Computed effects of sequence swaps in an antibody Fv against a Hydra vulgaris ribonuclease P protein subunit p14-like protein

Target, ribonuclease P protein subunit p14-like (Hydra vulgaris; possibly one domain of it): MGKKKNVDNSITLLVHLELEDATQLTQFEYECAILSALESLHGQIGSAINFDIESYDQSFAKLTLNKSDMIKFWSALSLYGYYEGKRCAFRVAYDCQKINH
Starting antibody Fv, heavy and light variable domains: VH: EVQLQESGPSLVKPSQTLSLTCSVTGDKISRFDWSWIRKFPGNKLEYMGYIYSRGRAYYHPSLKSRISITRDTSKNQHYLQLSSVTTEDTATYYCANQYRGYWGEGTLVTVSA VL: DIVLTQSPATLSVTPGDSVSLSCRASQSVRMLLHWYQQKSHESPRLLIKYASRSVSGIPSRFSGSGSGTDFTLSINSVETEDFGMYFCQQLKGNRFTFGGGTKLEIK

Backbone model:
């Protein structure tokens, strides 16, 4: 994978988006929701944060970003409560499963 | 580096089935959505459909009765089948990962008697 | 389907000019709009994603703005390699439609 060269400076998060009506988003709509959350809290600085979606399925994503952006990223997702007029919740966790096989 | 390459016949007769293969190197097709898009004479682009990470395909409704998109993850390939073609299906066909912005080189398919 | 109307159909400019290309959607797509460049005999190249987000490897002279129904691609100081076709694409739902394109050509 093209992201392994900066492992020490990056962090992997598990991110799930729940909507009140359980609507499933396409990957494009999901990324748009993340970008909207980042812009909502941090403006242009937030929406400029780089992240990579490593896998996506049914509103669950494993994604990677720079460690220095983690607090801004996590806080913006956690505080984002509405998407397209529906209540929503981003659930964010560390991916701590580096060695469990 | 990710590369996509379309392959298949360049000439197909009306009423036959158009069959194309997209071969992918440098990434696994099971990780992302993979699309087929065609460009008609006159520079009109049409999104045809995609196959997503769990292997289910979604099709543009105008093509739903004639289109099939499948994959073989062991060969890292996607396939397009378009049945009952007419001369109006003449186009350059592309496979793509639109999320990452990767497109194949495209292959011109002419439907002619 | 959501219709994307691009204007103008053709834009003739001299290298060094700054230009704006318009894409209007028949209904809101929020920020789910990508911009592509396609030169003769080449595959489309993604320039801007999600209306305004930059793409790695794309010159900074390309920028996007807008949301909802009205979107603009701006090219600051057009260079000779920029001539070609420009398309917008909406990505709302699973019926991803393209605009009809704008041809950027040398005066």

Ribonuclease P is best known for trimming the leading end of precursor transfer RNAs. All structures and binding outcomes described here were computed, not measured, and whether any of these antibodies binds in reality is unknown. Residues are numbered sequentially along each chain. A swap is written as old residue, position, new residue, and each design was compared with the incumbent, the best-ranked design at that point.

In the starting model, both chains met the target. Target F28, on a helix, was the main hydrophobic contact, touched by heavy Q98 and Y99 and by light L32, Y50, L91 and F96. Around it lay target Q27, C32 and L35, with acidic E29 and E31 on the same face. Light Y50 packed on F28, E31 and L35 and hydrogen-bonded to E31, while light R53 hydrogen-bonded to the backbone of target S47 and I49. Light R30 formed a salt bridge with target E84. On the heavy side, R31 hydrogen-bonded to the backbone of target E54, and R54 packed on target D57, both strand residues.

The first design carried one swap, light F96Y in CDR-L3, and its predicted affinity rose, making it the incumbent. F96 had packed on target F28, and Y96 did the same. Tyrosine keeps the aromatic ring and adds a polar hydroxyl, which may suit the edge of a site that mixes hydrophobic and acidic residues. The contacts do not show where the gain came from, since heavy Y99 lost its contacts with target E31 and heavy R54 its hydrogen bond to target Q58.

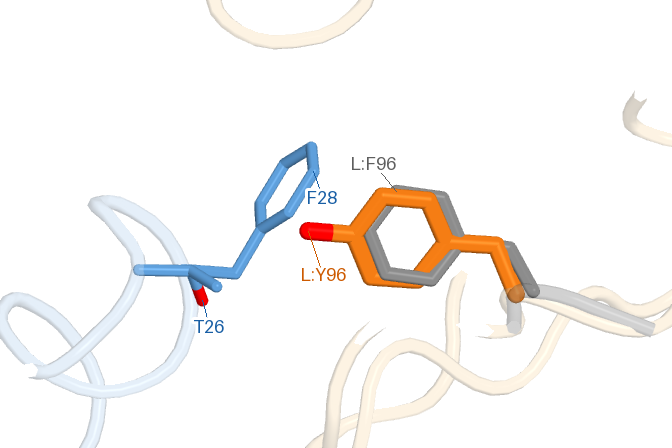
Light F96Y beside target T26 and F28, with the old side chain in gray, the new one in orange and the target's residues in blue. Each close-up shows one of several predicted models, with close polar atoms joined by dashes; the text counts only contacts that most of the models share.

Heavy R100F (CDR-H3) and light Y50K (CDR-L2) were swapped together, and computed binding went down sharply, so the incumbent stayed. Heavy R100 had made only marginal contact with target I53, whereas light Y50 packed on F28, E31 and L35 and hydrogen-bonded to E31. The model gave no reliable pose for the pair. Lysine's charge is opposite to that of E31, but it lacks an aromatic ring to lay against F28 and L35, which may have mattered; the two swaps cannot be separated.

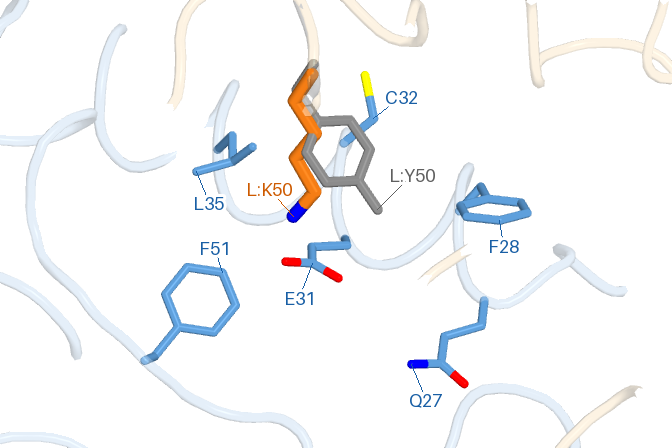
Light Y50K, laid onto the earlier design's pose, with target Q27, F28, E31, C32, L35 and F51.

The design with heavy R54Y (CDR-H2) and light G93S (CDR-L3) was predicted to be strongly deleterious and was not carried forward. In the incumbent, heavy R54 packed on target D57 and paired with it in a salt bridge, and the backbone of light G93 hydrogen-bonded to target E29. Tyrosine carries no positive charge to offer D57, a possible cost. With no trustworthy pose, the share of each swap stayed unknown.

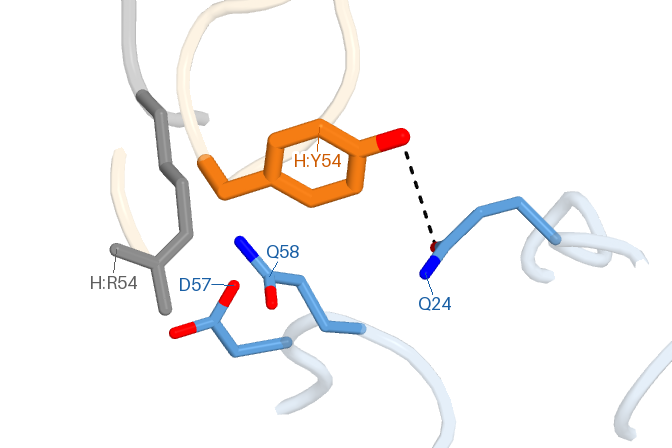
Heavy R54Y with target Q24, D57 and Q58.

Heavy F32Y (CDR-H1) was combined with heavy Y99N (CDR-H3), and predicted affinity fell by a large margin, leaving the incumbent in place. F32 had packed on target E54, and Y99 on target Q27 and F28. Asparagine is small and polar, so it could not replace the aromatic surface Y99 had offered F28, which is one plausible reason. No dependable pose was available to test it.

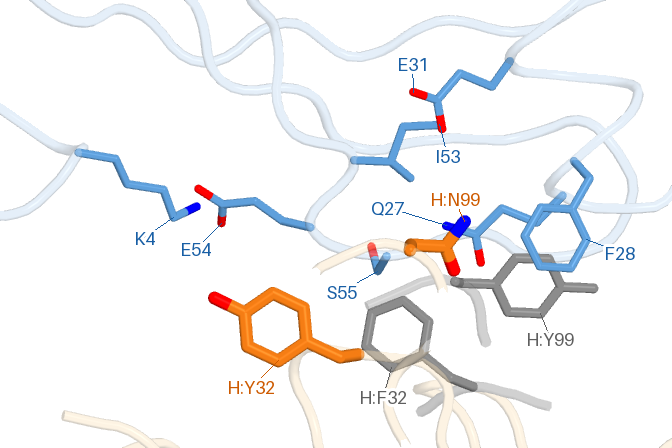
Heavy Y99N and heavy F32Y with target K4, Q27, F28, E31, I53, E54 and S55.

In the design joining heavy F32Y, heavy Y99W and light L91F, computed binding again dropped far below the incumbent, which was kept. Two of these swaps enlarged side chains that touched target F28: heavy Y99, which also packed on Q27, and light L91. The added bulk may have crowded the site, but the interface could not be modelled with confidence, and nothing here separates the three changes.

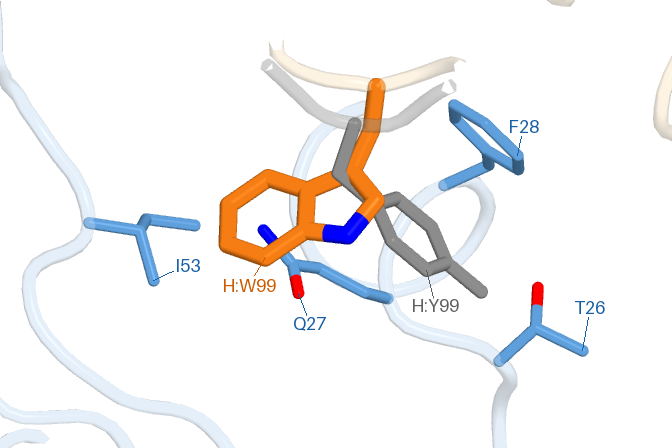
Heavy Y99W, laid onto the earlier design's pose, with target T26, Q27, F28 and I53.

Light Y50D, a single swap in CDR-L2, was predicted to be severely deleterious, and the incumbent stood. Y50 had packed on target F28, E31 and L35 and hydrogen-bonded to E31. Aspartate has no ring to cover F28 and L35, and it sets a negative charge near the like-charged E31. Either could account for the loss, though the pose was too uncertain to read.

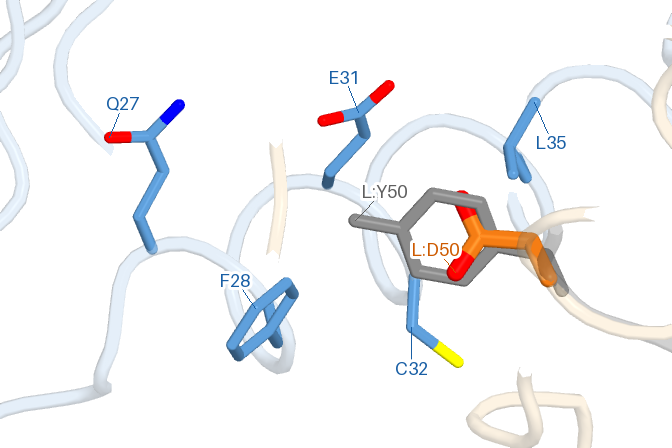
Light Y50D, laid onto the earlier design's pose, with target Q27, F28, E31, C32 and L35.

Heavy Y99I was tested alone in CDR-H3, and predicted affinity fell plainly, though less drastically than in the designs just before it; the incumbent was retained. Isoleucine still packed on target Q27 and F28, as tyrosine had. The model even gained a backbone hydrogen bond from heavy D33 to Q27 and a salt bridge between light K49 and target E31. The listed contacts therefore do not explain the drop; loss of the aromatic ring is a possible cause.

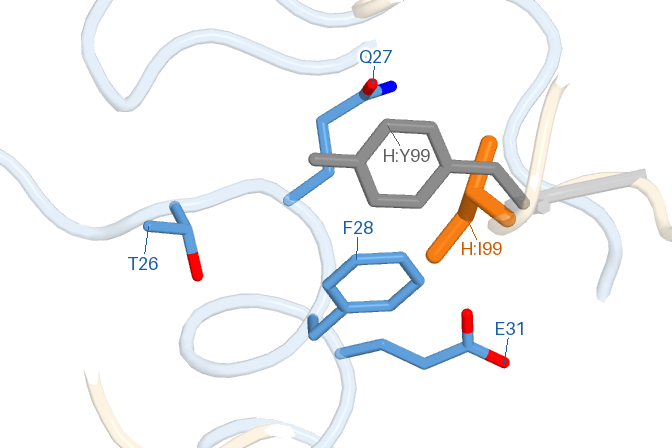
Heavy Y99I with target T26, Q27, F28 and E31.

Three swaps, heavy F32H, heavy Y99D and light G93S, were made together and predicted to be highly deleterious, so none was kept. They altered the residue packed on target E54 (F32), the one on Q27 and F28 (Y99), and the one whose backbone hydrogen-bonded to E29 (G93). Aspartate at heavy 99 would put a charged group where an aromatic ring had met F28, a likely mismatch. Without a firm pose, the blame could not be divided.

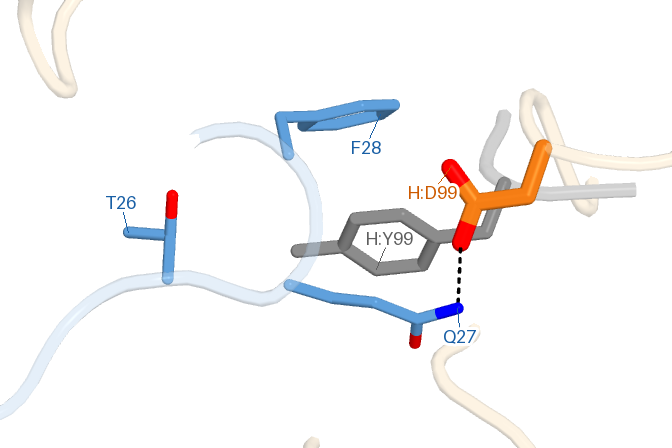
Heavy Y99D with target T26, Q27 and F28.

With heavy Y99M and light G93N introduced as a pair, computed binding went down by a wide margin and the incumbent was unchanged. Methionine is hydrophobic but not aromatic, so it would meet target Q27 and F28 differently from tyrosine. Asparagine added a polar side chain at light 93, where glycine's backbone had bonded to target E29. Neither effect can be isolated, and no pose was reliable enough to help.

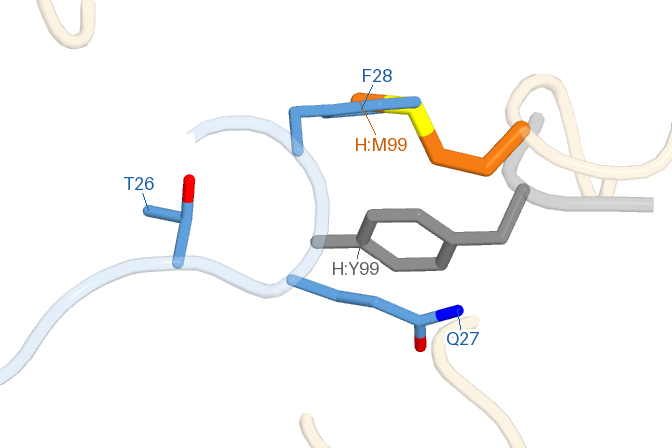
Heavy Y99M, laid onto the earlier design's pose, with target T26, Q27 and F28.

Heavy R54S (CDR-H2) and light L91S (CDR-L3) were swapped together, and predicted affinity rose; this design became the incumbent. Heavy R54 had packed on target D57 and held a salt bridge with it, while S54 made only slight contact with D57 and Q58. Light S91 still packed on target F28, as L91 had. On contacts alone a loss might have been expected, so the gain is unexplained, and it belongs to the pair rather than to either serine.

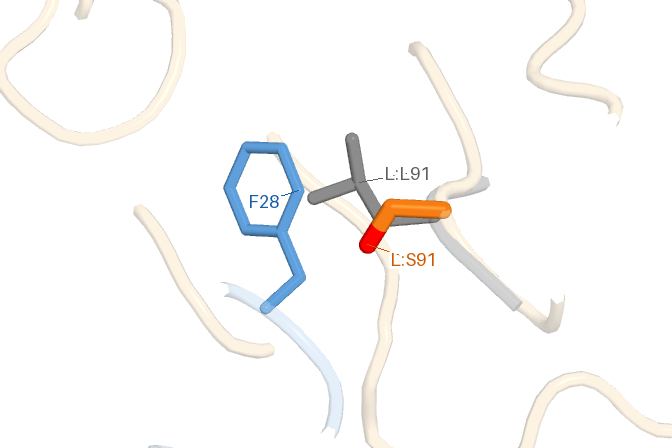
Light L91S with target F28.

Heavy Y99K, made alone, was predicted to be strongly deleterious, and the incumbent remained. In this incumbent, Y99 packed on target Q27. Lysine brought a charge opposite to that of nearby E31, yet this did not rescue the design. Loss of the aromatic ring is the simplest inference, and it also fits the milder drop with isoleucine. No confident interface was available for a closer look.

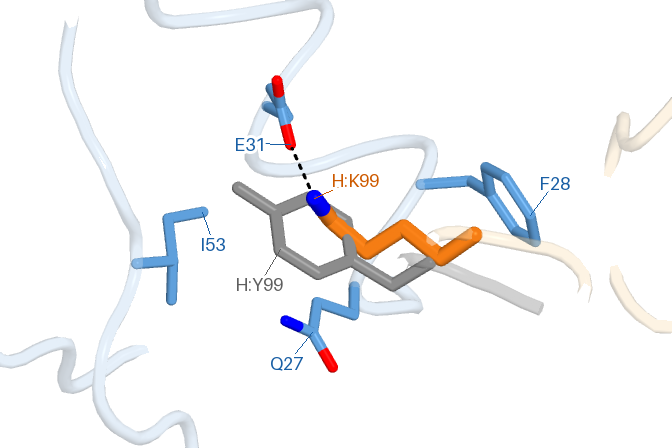
Heavy Y99K with target Q27, F28, E31 and I53.

The pairing of heavy D33A (CDR-H1) with heavy Y52K (CDR-H2) was predicted to be neutral, and the incumbent was kept. D33 had only grazed target Q27, and A33 had no lasting contact. Position 52 had none before or after the swap. Little was at stake at either residue, which probably explains why so little changed.

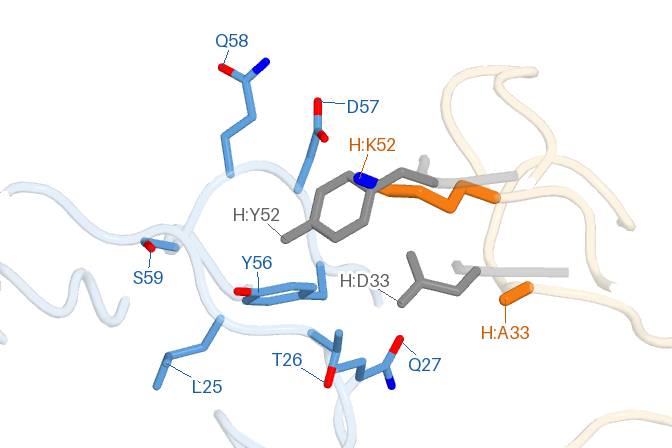
Heavy Y52K and heavy D33A with target L25, T26, Q27, Y56, D57, Q58 and S59.

Heavy R31F, light H34V and light K49Y were combined, and computed binding went down greatly, so the incumbent was not replaced. Locally the changes looked harmless: F31 kept the backbone hydrogen bond to target Y56, V34 still packed on target F28, and Y49 gained packing on F28, E31 and L35 plus a hydrogen bond to E31. The whole pose shifted, however, and light R30, M31 and L32 lost packing on target E84, C32 and F28 respectively. That loss in CDR-L1 may have outweighed the new contacts, including several gained by the heavy chain.

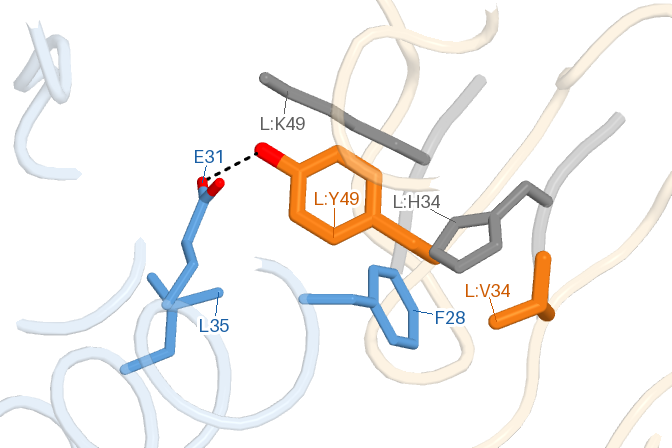
Light K49Y and light H34V with target F28, E31 and L35.

Light R30K, a lone swap in CDR-L1, left predicted affinity about where it was, and the incumbent was retained. R30 had packed on target E84, formed a salt bridge with it and hydrogen-bonded to target S36. K30 kept both contacts with E84 and lost only the bond to S36. Conserving the positive charge opposite E84 probably explains the neutral result.

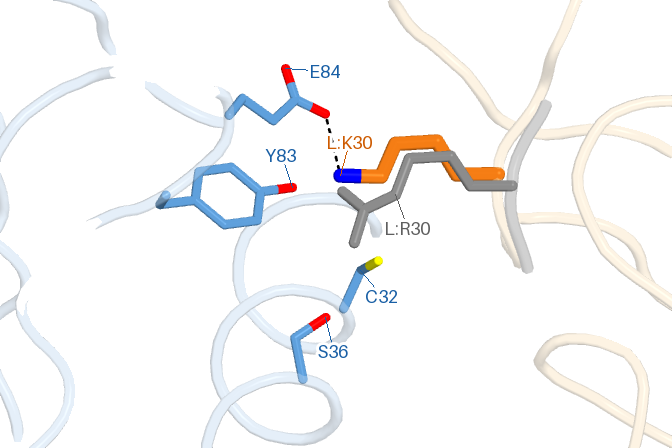
Light R30K with target C32, S36, Y83 and E84.

Heavy R31Y (CDR-H1) and light R53A (CDR-L2) were made together, and predicted affinity fell steeply; neither was carried forward. Heavy R31 had a backbone hydrogen bond with target Y56. Light R53 had packed on target L35, with its side chain hydrogen-bonded to the backbone of S47 and I49. Alanine is too short and nonpolar to replace those bonds, a probable cost, but the model settled on no clear pose and heavy R31Y may have contributed.

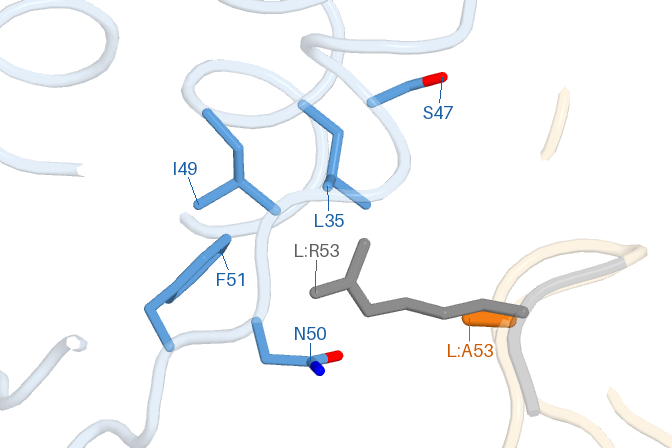
Light R53A, laid onto the earlier design's pose, with target L35, S47, I49, N50 and F51.

The design with heavy F32N (CDR-H1) and heavy Q98I (CDR-H3) was predicted to be beneficial and became the incumbent. F32 had packed on target E54, and N32 held no steady contact. At position 98, glutamine and isoleucine both packed on target F28. Isoleucine is the more hydrophobic partner for that ring, which may have helped, though the contribution of each swap is unresolved.

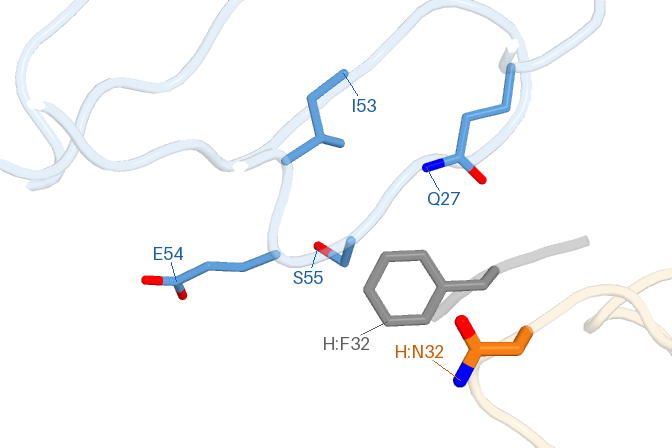
Heavy F32N with target Q27, I53, E54 and S55.

Light Y50G and light Y96L were introduced as a pair, and computed binding collapsed relative to the incumbent, which stayed. Both tyrosines had packed on target F28, and Y50 also on E31 and L35, with a hydrogen bond to E31. Neither replacement held a steady contact. The pose shifted, and heavy R100 lost its hydrogen bond to the backbone of target I53. Removing two aromatic rings from around F28 is the likeliest cause, but the pair does not show which mattered more.

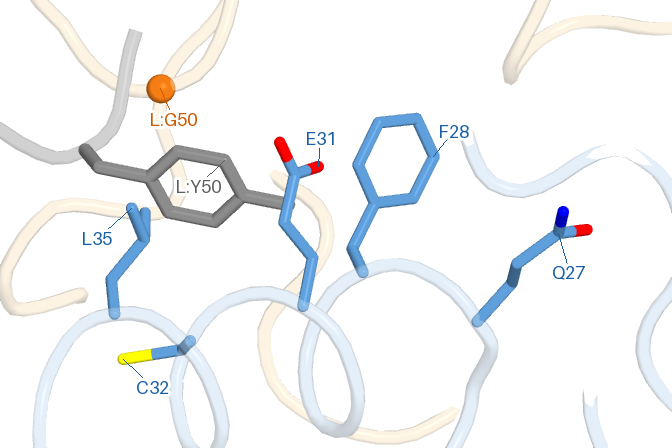
Light Y50G with target Q27, F28, E31, C32 and L35.

Heavy S53A (CDR-H2), light R30Q and light M31K (both CDR-L1) were swapped together, and predicted affinity went up, so all three entered the incumbent. S53 had touched target Y56 only lightly, and A53 had no steady contact. Q30 gave up the salt bridge with target E84 but still packed on it and hydrogen-bonded to both Y83 and E84. K31 exchanged M31's packing on C32 and L35 for a salt bridge with target E39. That pairing of opposite charges is a reasonable source of the gain, though no single swap can claim it.

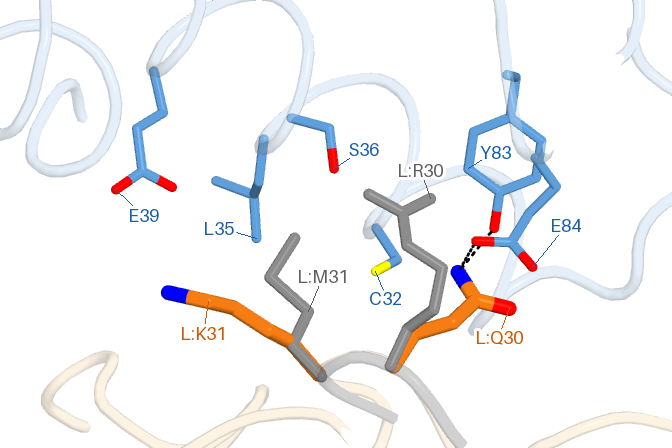
Light R30Q and light M31K with target C32, L35, S36, E39, Y83 and E84.

This last incumbent was the best design overall. It carried heavy F32N, S53A, R54S and Q98I, and light R30Q, M31K, L91S and F96Y, and its predicted affinity was far above that of the starting antibody. Its interface was modelled with confidence. Besides the contacts already described, heavy Y99 packed on target Q27, F28 and E31 and hydrogen-bonded to E31, heavy R56 formed a salt bridge with target D57, and heavy R100 formed one with target D52.

Best design, heavy and light variable domains: VH: EVQLQESGPSLVKPSQTLSLTCSVTGDKISRNDWSWIRKFPGNKLEYMGYIYASGRAYYHPSLKSRISITRDTSKNQHYLQLSSVTTEDTATYYCANIYRGYWGEGTLVTVSA VL: DIVLTQSPATLSVTPGDSVSLSCRASQSVQKLLHWYQQKSHESPRLLIKYASRSVSGIPSRFSGSGSGTDFTLSINSVETEDFGMYFCQQSKGNRYTFGGGTKLEIK

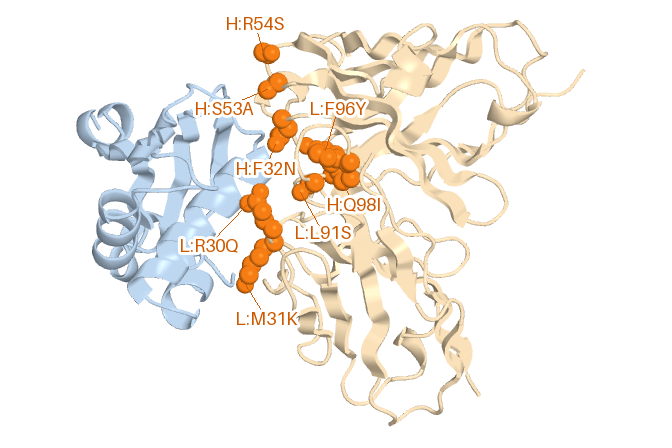
The whole final complex, with the target in pale blue, the binder in pale orange and the side chains that differ from the start as orange spheres.

Taken together, the predictions favored a binder that surrounds target F28 with aromatic and hydrophobic side chains and meets the acidic residues around it with polar or positively charged ones. Light Y50 had the clearest support: aspartate alone was strongly deleterious, and lysine and glycine failed in pairs. A tyrosine there was favored, covering F28 and L35 while bonding to E31. Heavy Y99 was similar. Isoleucine and lysine each lowered predicted affinity alone, and asparagine, aspartate, methionine and tryptophan appeared only in designs that fell. The tryptophan result leaves open whether any other aromatic residue would serve.

At light 96, tyrosine was favored over phenylalanine, and leucine fared badly only alongside the loss of Y50. Isoleucine at heavy 98 and serine at light 91 each sat in a favorable pair, so their individual value is likely but unproven. Light R53 is best kept for its bonds to the backbone of S47 and I49, although its alanine swap was never tested alone. In CDR-L1, position 30 needs a side chain that can engage E84: arginine and lysine were equivalent, and glutamine was accepted within a favorable trio. A lysine at light 31 offers a partner for E39.

Some positions appeared tolerant. Heavy 33 and 52 changed together at no predicted cost, and the arginine at heavy 54 proved dispensable when serine replaced it alongside light L91S. The predictions advise against removing the tyrosines at light 50 and heavy 99, and against changes that shift the pose and pull CDR-L1 away, even when they add contacts elsewhere. Light G93 is safer left alone, since serine and asparagine there appeared only in designs that fell sharply, always beside another swap that may have been responsible.